Client: The target is the cell division protein DivIVA from Alicyclobacillaceae: MTKRYYSVREANERLPALREQIKELKQAREEITIRRLSIERKKREIKSVTPDQFFLEEAEIEFMLIAARQQIDHLEAQSIFIKDIDAGLIDFLTKIGDREGYLCWRNGEPSVRFWHGIEEGFSGRKPLFDQEI

The starting binder is an 85-residue minibinder: RRRRGGRGSRRGRRRRYRAARRELRAARANYLRAMRAELNEVKKLEKKGASDKELKKKRKEIQKKLKKLAKEVQKAYKKVKKAAQ

Co-folded model of the target and the binder:
């Protein structure tokens, strides 16, 4: 895969679509959880469970898992990394000077305004200043 | 007045059960094959630069198609259960 480096402007241009993609991924994760719990409850209530009883329910979960993986892989192919789906933590590959780093954004923030180094994470992120971009 | 065993011979009942099981296996295989093929179409659209909105719409269309195939799986499952009685 070819690395792509984002400027702050380019990362900010991605946010409207990214917000919708995160929402979709969160909804899928929540629905998968609900469906798994429902299957587990039904399995506990049935004295004799055959392999065929839950094929469709399990296949629908598999579809949702594969689709979610494809969406995440598609973002990663563009050098956009979801670090935490629930918190909505996103890293964009970037360069600060001649070194690699990440522009760091959390869902709910109005724009991309933080960065961190390769070995750092959200807790170590630093504010951006105009002259640094 | 009292009902004797099932309909037909033991050999006939086993044949119907085995036929129903084959039909169920085929319906399940068809469902999974369609699911894989349709998800590969989404990957192709991604590589062609389809928008996120277009991809979301395609996934919903796939789910509708799979619901139709699910009815065939359910029908086949019911045939297996009936033949096992």

Consultant: Every structure and binding effect discussed here is calculated rather than measured.

Client: The first round is R59->D, in the binder's second helix. What happens?

Consultant: It is predicted to destabilize the complex severely. R59 forms a salt bridge with target E24 and rests against target Q71, whereas aspartate only grazes target F63. Both the lost reach and the reversed charge may contribute.

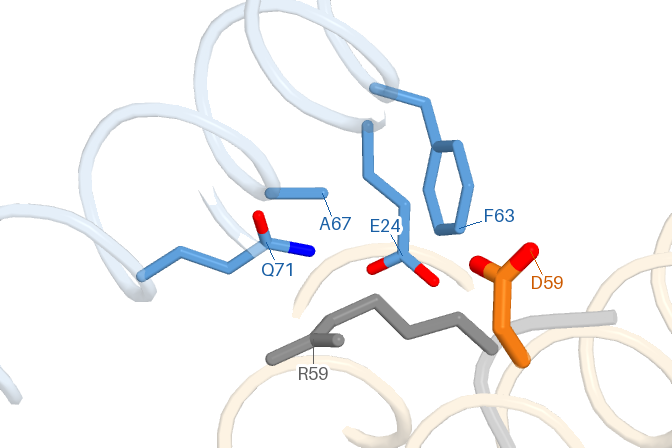
R59->D, with the old side chain in gray, the new one in orange, and target E24, F63, A67 and Q71 in blue. In every panel, a dashed line is a polar contact in that particular model; the text counts only contacts that most of the models share.

Client: What about R1->S, at the binder's N-terminus?

Consultant: The swap is predicted to be neutral. Neither residue holds a lasting contact with the target from this loop, and the starting design remains the parent.

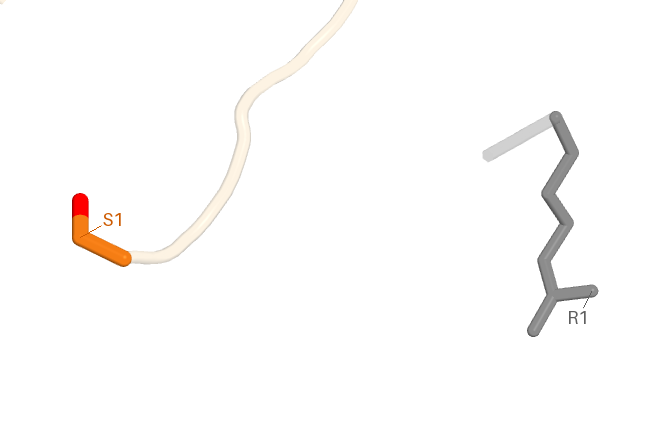
R1->S, with the old binder overlaid on the new pose and no target residue near enough to show.

Client: And Y31->D, in the first helix?

Consultant: That is predicted to be strongly deleterious. The tyrosine lies across target F55, L56 and A59, while the aspartate variant has no reliable binding pose. A small, charged group is probably a poor cover for this hydrophobic patch.

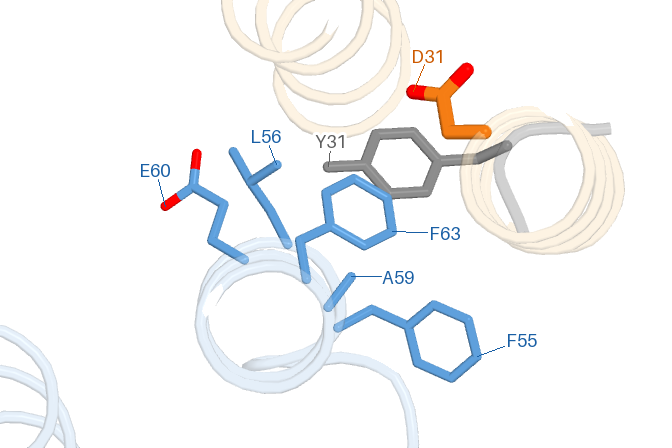
Y31->D beside target F55, L56, A59, E60 and F63.

Client: How does R59->H fare?

Consultant: It is predicted to destabilize the complex greatly. The binder can no longer be placed with confidence, so the new contacts are unknown. Histidine is shorter than arginine and mostly uncharged, making it an unlikely replacement opposite target E24.

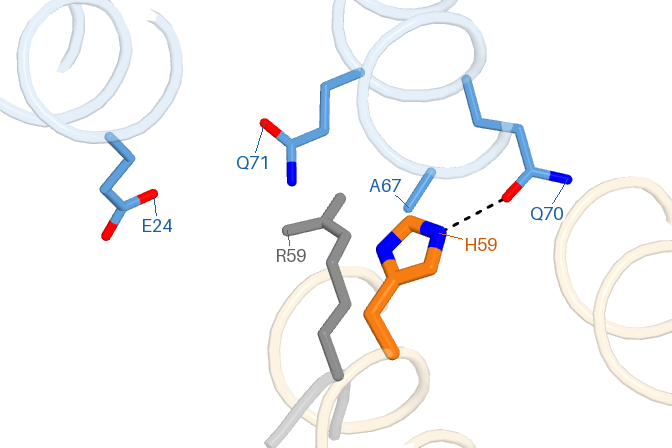
R59->H near target E24, A67, Q70 and Q71.

Client: What does R28->E do in the first helix?

Consultant: This swap is predicted to be highly deleterious. R28 pairs with target D52 and leans on target F55. The variant's pose is uncertain, but glutamate would presumably turn that attraction to the aspartate into repulsion.

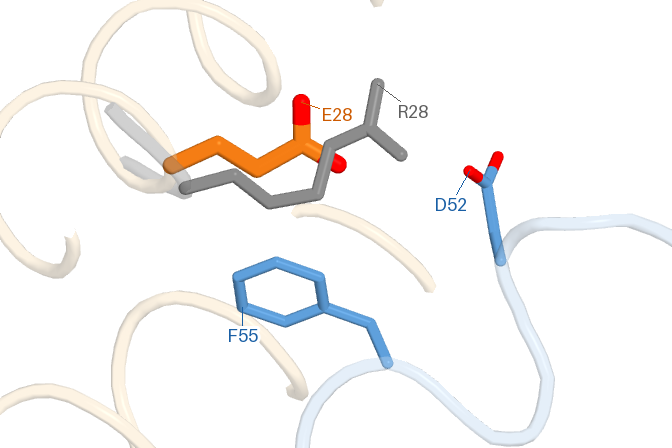
R28->E overlaid on the parent's pose, with target D52 and F55.

Client: And V73->F, in the second helix?

Consultant: Phenylalanine is predicted to destabilize the complex sharply. Valine nestles against target F55 and L56, and no dependable pose emerges once it is replaced. Both side chains are hydrophobic, so the likely problem is too little room for the ring.

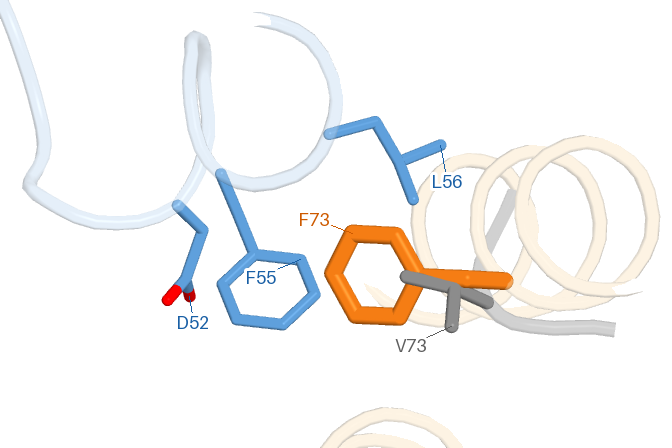
V73->F overlaid on the parent's pose, with target D52, F55 and L56.

Client: What comes of R28->I?

Consultant: It is predicted to be very deleterious, leaving the binding mode unresolved. Isoleucine might suit target F55, but it cannot reproduce arginine's salt bridge with target D52. Together with the glutamate result, this suggests that the position needs a positive charge.

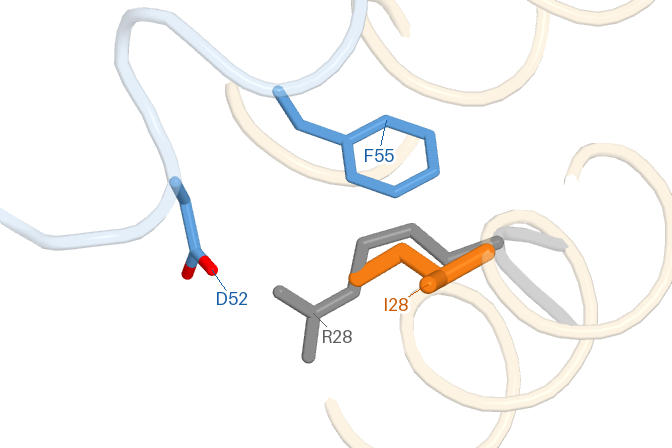
R28->I overlaid on the parent's pose, with target D52 and F55.

Client: And R28->K?

Consultant: Lysine is predicted to stabilize the complex. Like arginine, it bridges to target D52 and lies against target F55, offering a charged tip on a nonpolar stem. Elsewhere, binder K56 gains a salt bridge with target E24. That may contribute, since the contacts at position 28 alone don't explain the gain. This variant becomes the parent.

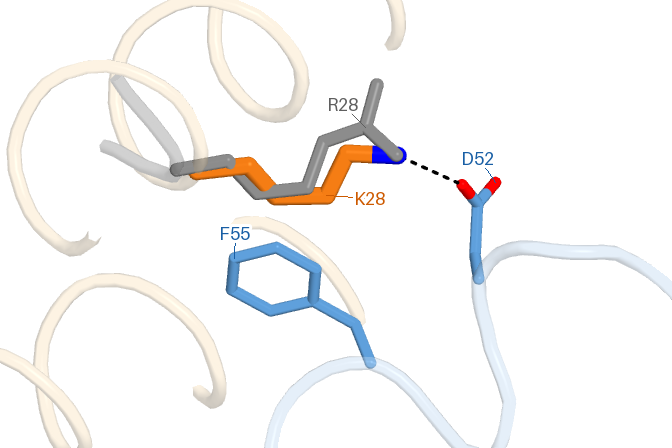
R28->K with target D52 and F55.

Client: What does Y77->L do to that parent?

Consultant: The change is predicted to be neutral. In the second helix, tyrosine touches target D52 and Q53, while leucine keeps only D52. The ring and its contact with Q53 seem dispensable, though the parent retains tyrosine.

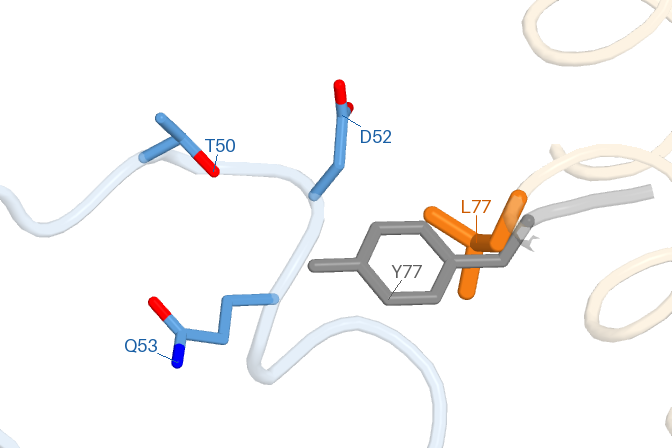
Y77->L near target T50, D52 and Q53.

Client: And L32->I, in the first helix?

Consultant: This too is predicted to be neutral. Both residues sit against target F55, which apparently accepts either branching pattern in a hydrophobic side chain of this size. Leucine stays.

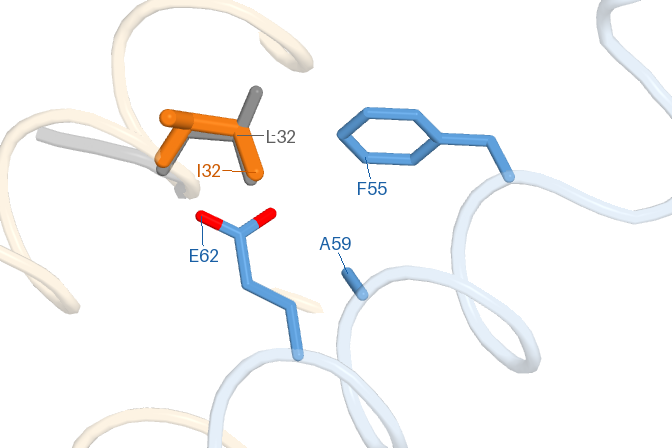
L32->I with target F55, A59 and E62.

Client: How about M35->Y, a turn further along?

Consultant: It is predicted to destabilize the complex substantially. Methionine fits against target E62 and F63, whereas tyrosine meets F63 and I66. Its neighbors suffer too: binder Y31 loses target L56, binder L32 loses target F55, and binder R36 loses its salt bridge with target E62. The rigid ring may nudge this stretch of helix out of position.

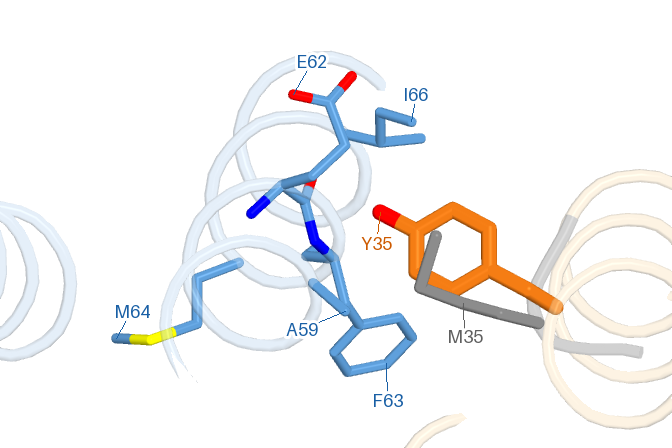
M35->Y among target A59, E62, F63, M64 and I66.

Client: What is the outcome of I62->L, in the second helix?

Consultant: The swap is predicted to be strongly deleterious. Isoleucine presses against target F63, but leucine makes no persistent contact. Binder K28 gains packing against target D52, and binder Y77 a hydrogen bond to target T50, without making up the loss. Side-chain shape appears to matter here even when size is unchanged.

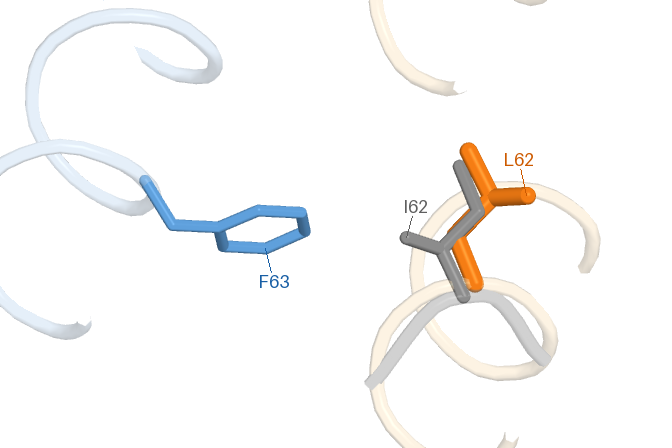
I62->L beside target F63.

Client: And M35->T?

Consultant: Threonine is predicted to destabilize the complex greatly. It drops methionine's contacts with target E62 and F63, and binder Y31, L32 and R36 suffer the same losses as with tyrosine, although binder Y77 gains a hydrogen bond to target T50. Since both a larger and a smaller residue fare badly, methionine's slim, flexible reach probably helps seat the helix.

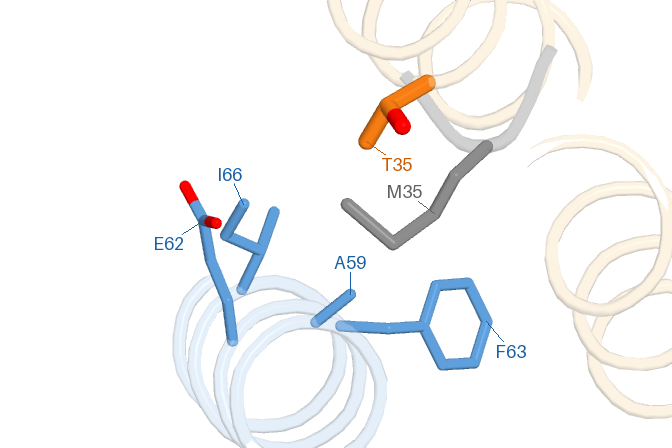
M35->T near target A59, E62, F63 and I66.

Client: What about E46->S, toward the end of the first helix?

Consultant: It is predicted to be beneficial. Glutamate simply rests against target H74, whereas serine hydrogen-bonds to it. The backbone of binder A50 also bonds to that histidine, and binder V42 settles against target Q70, so the smaller residue may allow a closer fit. In exchange, binder R59 leaves target Q71, and binder D52 loses its hydrogen bond to target Q21 and lies near the like charge of target E24. This is the new parent, carrying K28 and S46.

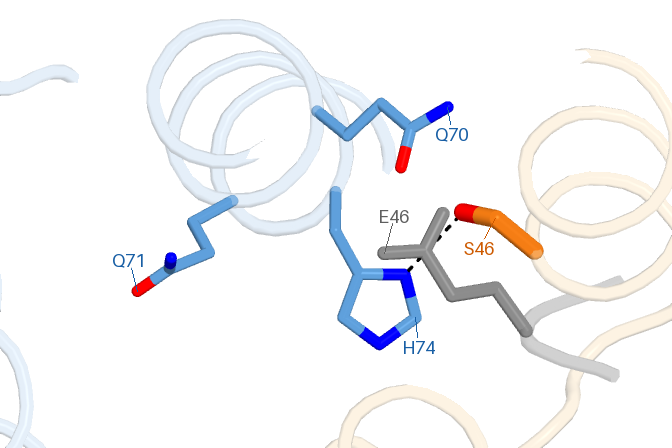
E46->S with target Q70, Q71 and H74.

Client: How does R59->A do in that background?

Consultant: It is predicted to be severely deleterious. In this parent, R59 lies along target F63 and A67 and hydrogen-bonds to target Q70, while alanine merely brushes F63. Binder S46 gains packing against target H74, and binder D52 moves away from target E24 to bond with target Q21 and H74, but these don't compensate. Aspartate, histidine and alanine all lack arginine's length and dependable positive charge, either of which could matter.

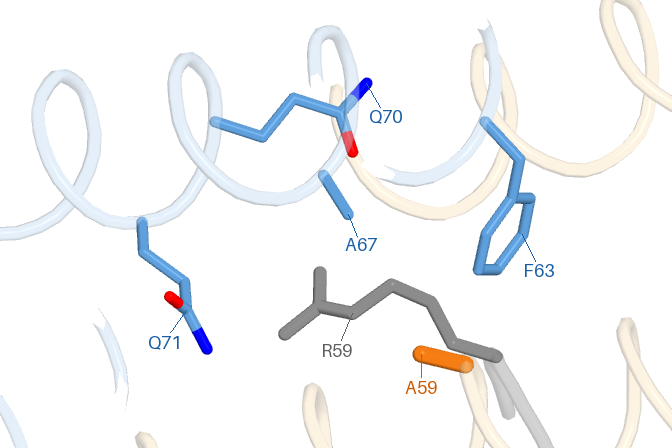
R59->A near target F63, A67, Q70 and Q71.

Client: And D52->A, early in the binder's second helix?

Consultant: The effect is predicted to be neutral. Alanine removes the negative charge near target E24 and only skims target Q21 and H74, while binder A50 loses its backbone bond to H74. Relief and loss may cancel, and the parent is unchanged.

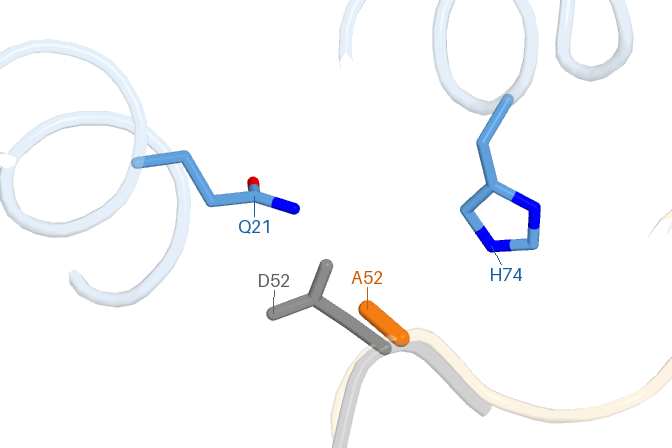
Binder D52->A with target Q21 and H74.

Client: What happens with K82->D, near the binder's C-terminus?

Consultant: Reversing this charge is predicted to be neutral. Neither residue engages the target in any sustained way, so lysine stays.

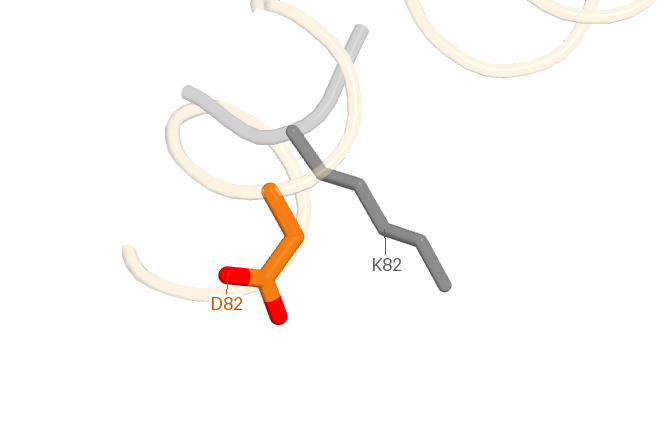
K82->D, with no target residue close enough to draw.

Client: And K43->S, in the first helix?

Consultant: It is predicted neither to stabilize nor to destabilize the complex appreciably. Lysine and serine both have only a glancing contact with target Q70, so there seems little to lose. The parent keeps lysine.

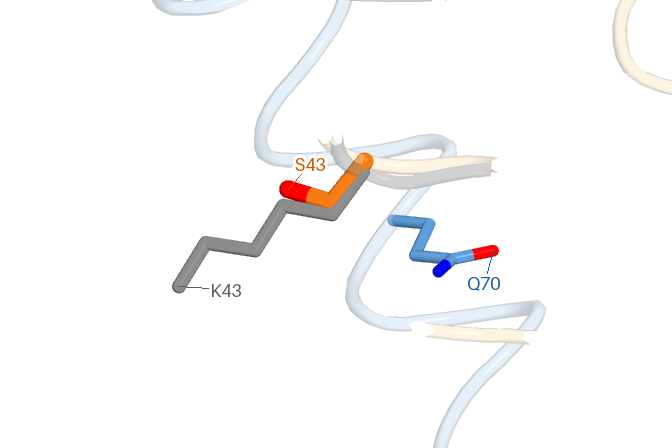
K43->S beside target Q70.

Client: What about E38->G, in the same helix?

Consultant: Although glycine often weakens helices, this swap is predicted to be neutral and is not carried forward. Neither residue has a firm contact with the target. Elsewhere, binder D52 regains its bond to target Q21, and binder R59 trades target A67 and Q70 for Q71.

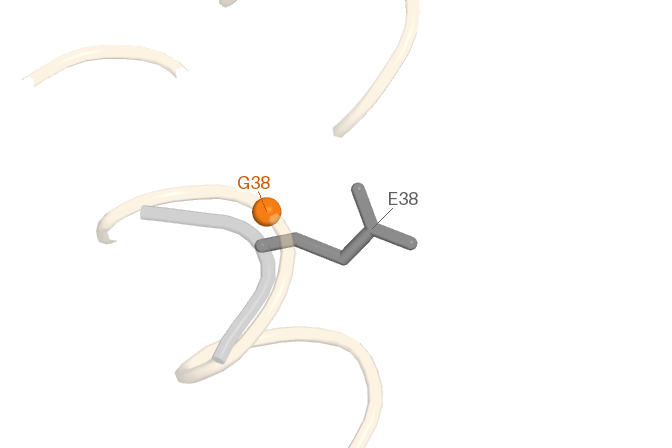
E38->G, with no target residue within drawing range.

Client: Which design comes out best overall?

Consultant: The parent combining R28->K and E46->S, which has a confidently modelled interface and is predicted to stabilize the complex greatly relative to the start. Its sequence is: RRRRGGRGSRRGRRRRYRAARRELRAAKANYLRAMRAELNEVKKLSKKGASDKELKKKRKEIQKKLKKLAKEVQKAYKKVKKAAQ

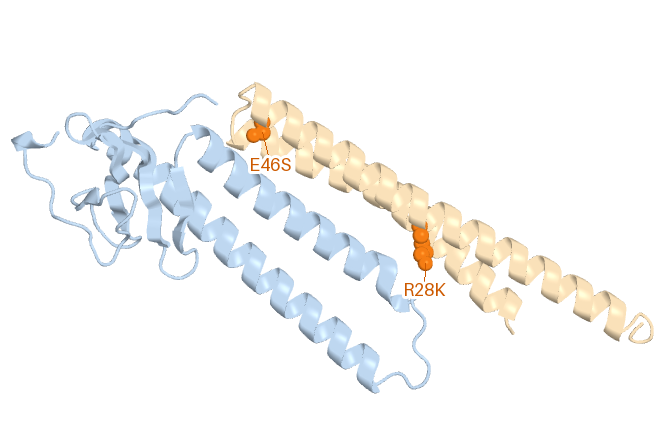
The final complex, with the target in pale blue, the binder in pale orange, and the side chains that differ from the start as orange spheres.

Client: So what does this target want from a binder?

Consultant: The predictions favor a close hydrophobic fit over target F55, L56, A59 and F63. On the binder, that means a broad ring such as Y31, a compact V73, a flexible M35 and a branched isoleucine at 62. Around this core, they favor a positive charge at binder position 28 for target D52, with lysine ahead of arginine, and the long R59 reaching toward target F63, A67 and Q70. A small hydrogen-bonding residue at binder position 46 suits target H74.

Binder positions 1, 32, 38, 43, 52, 77 and 82 tolerate the swaps tried. The predictions argue against losing the positive charge at 28, putting an acid at 31, shortening 59, crowding 73 or reshaping 35, and at 62 even leucine is a poor substitute.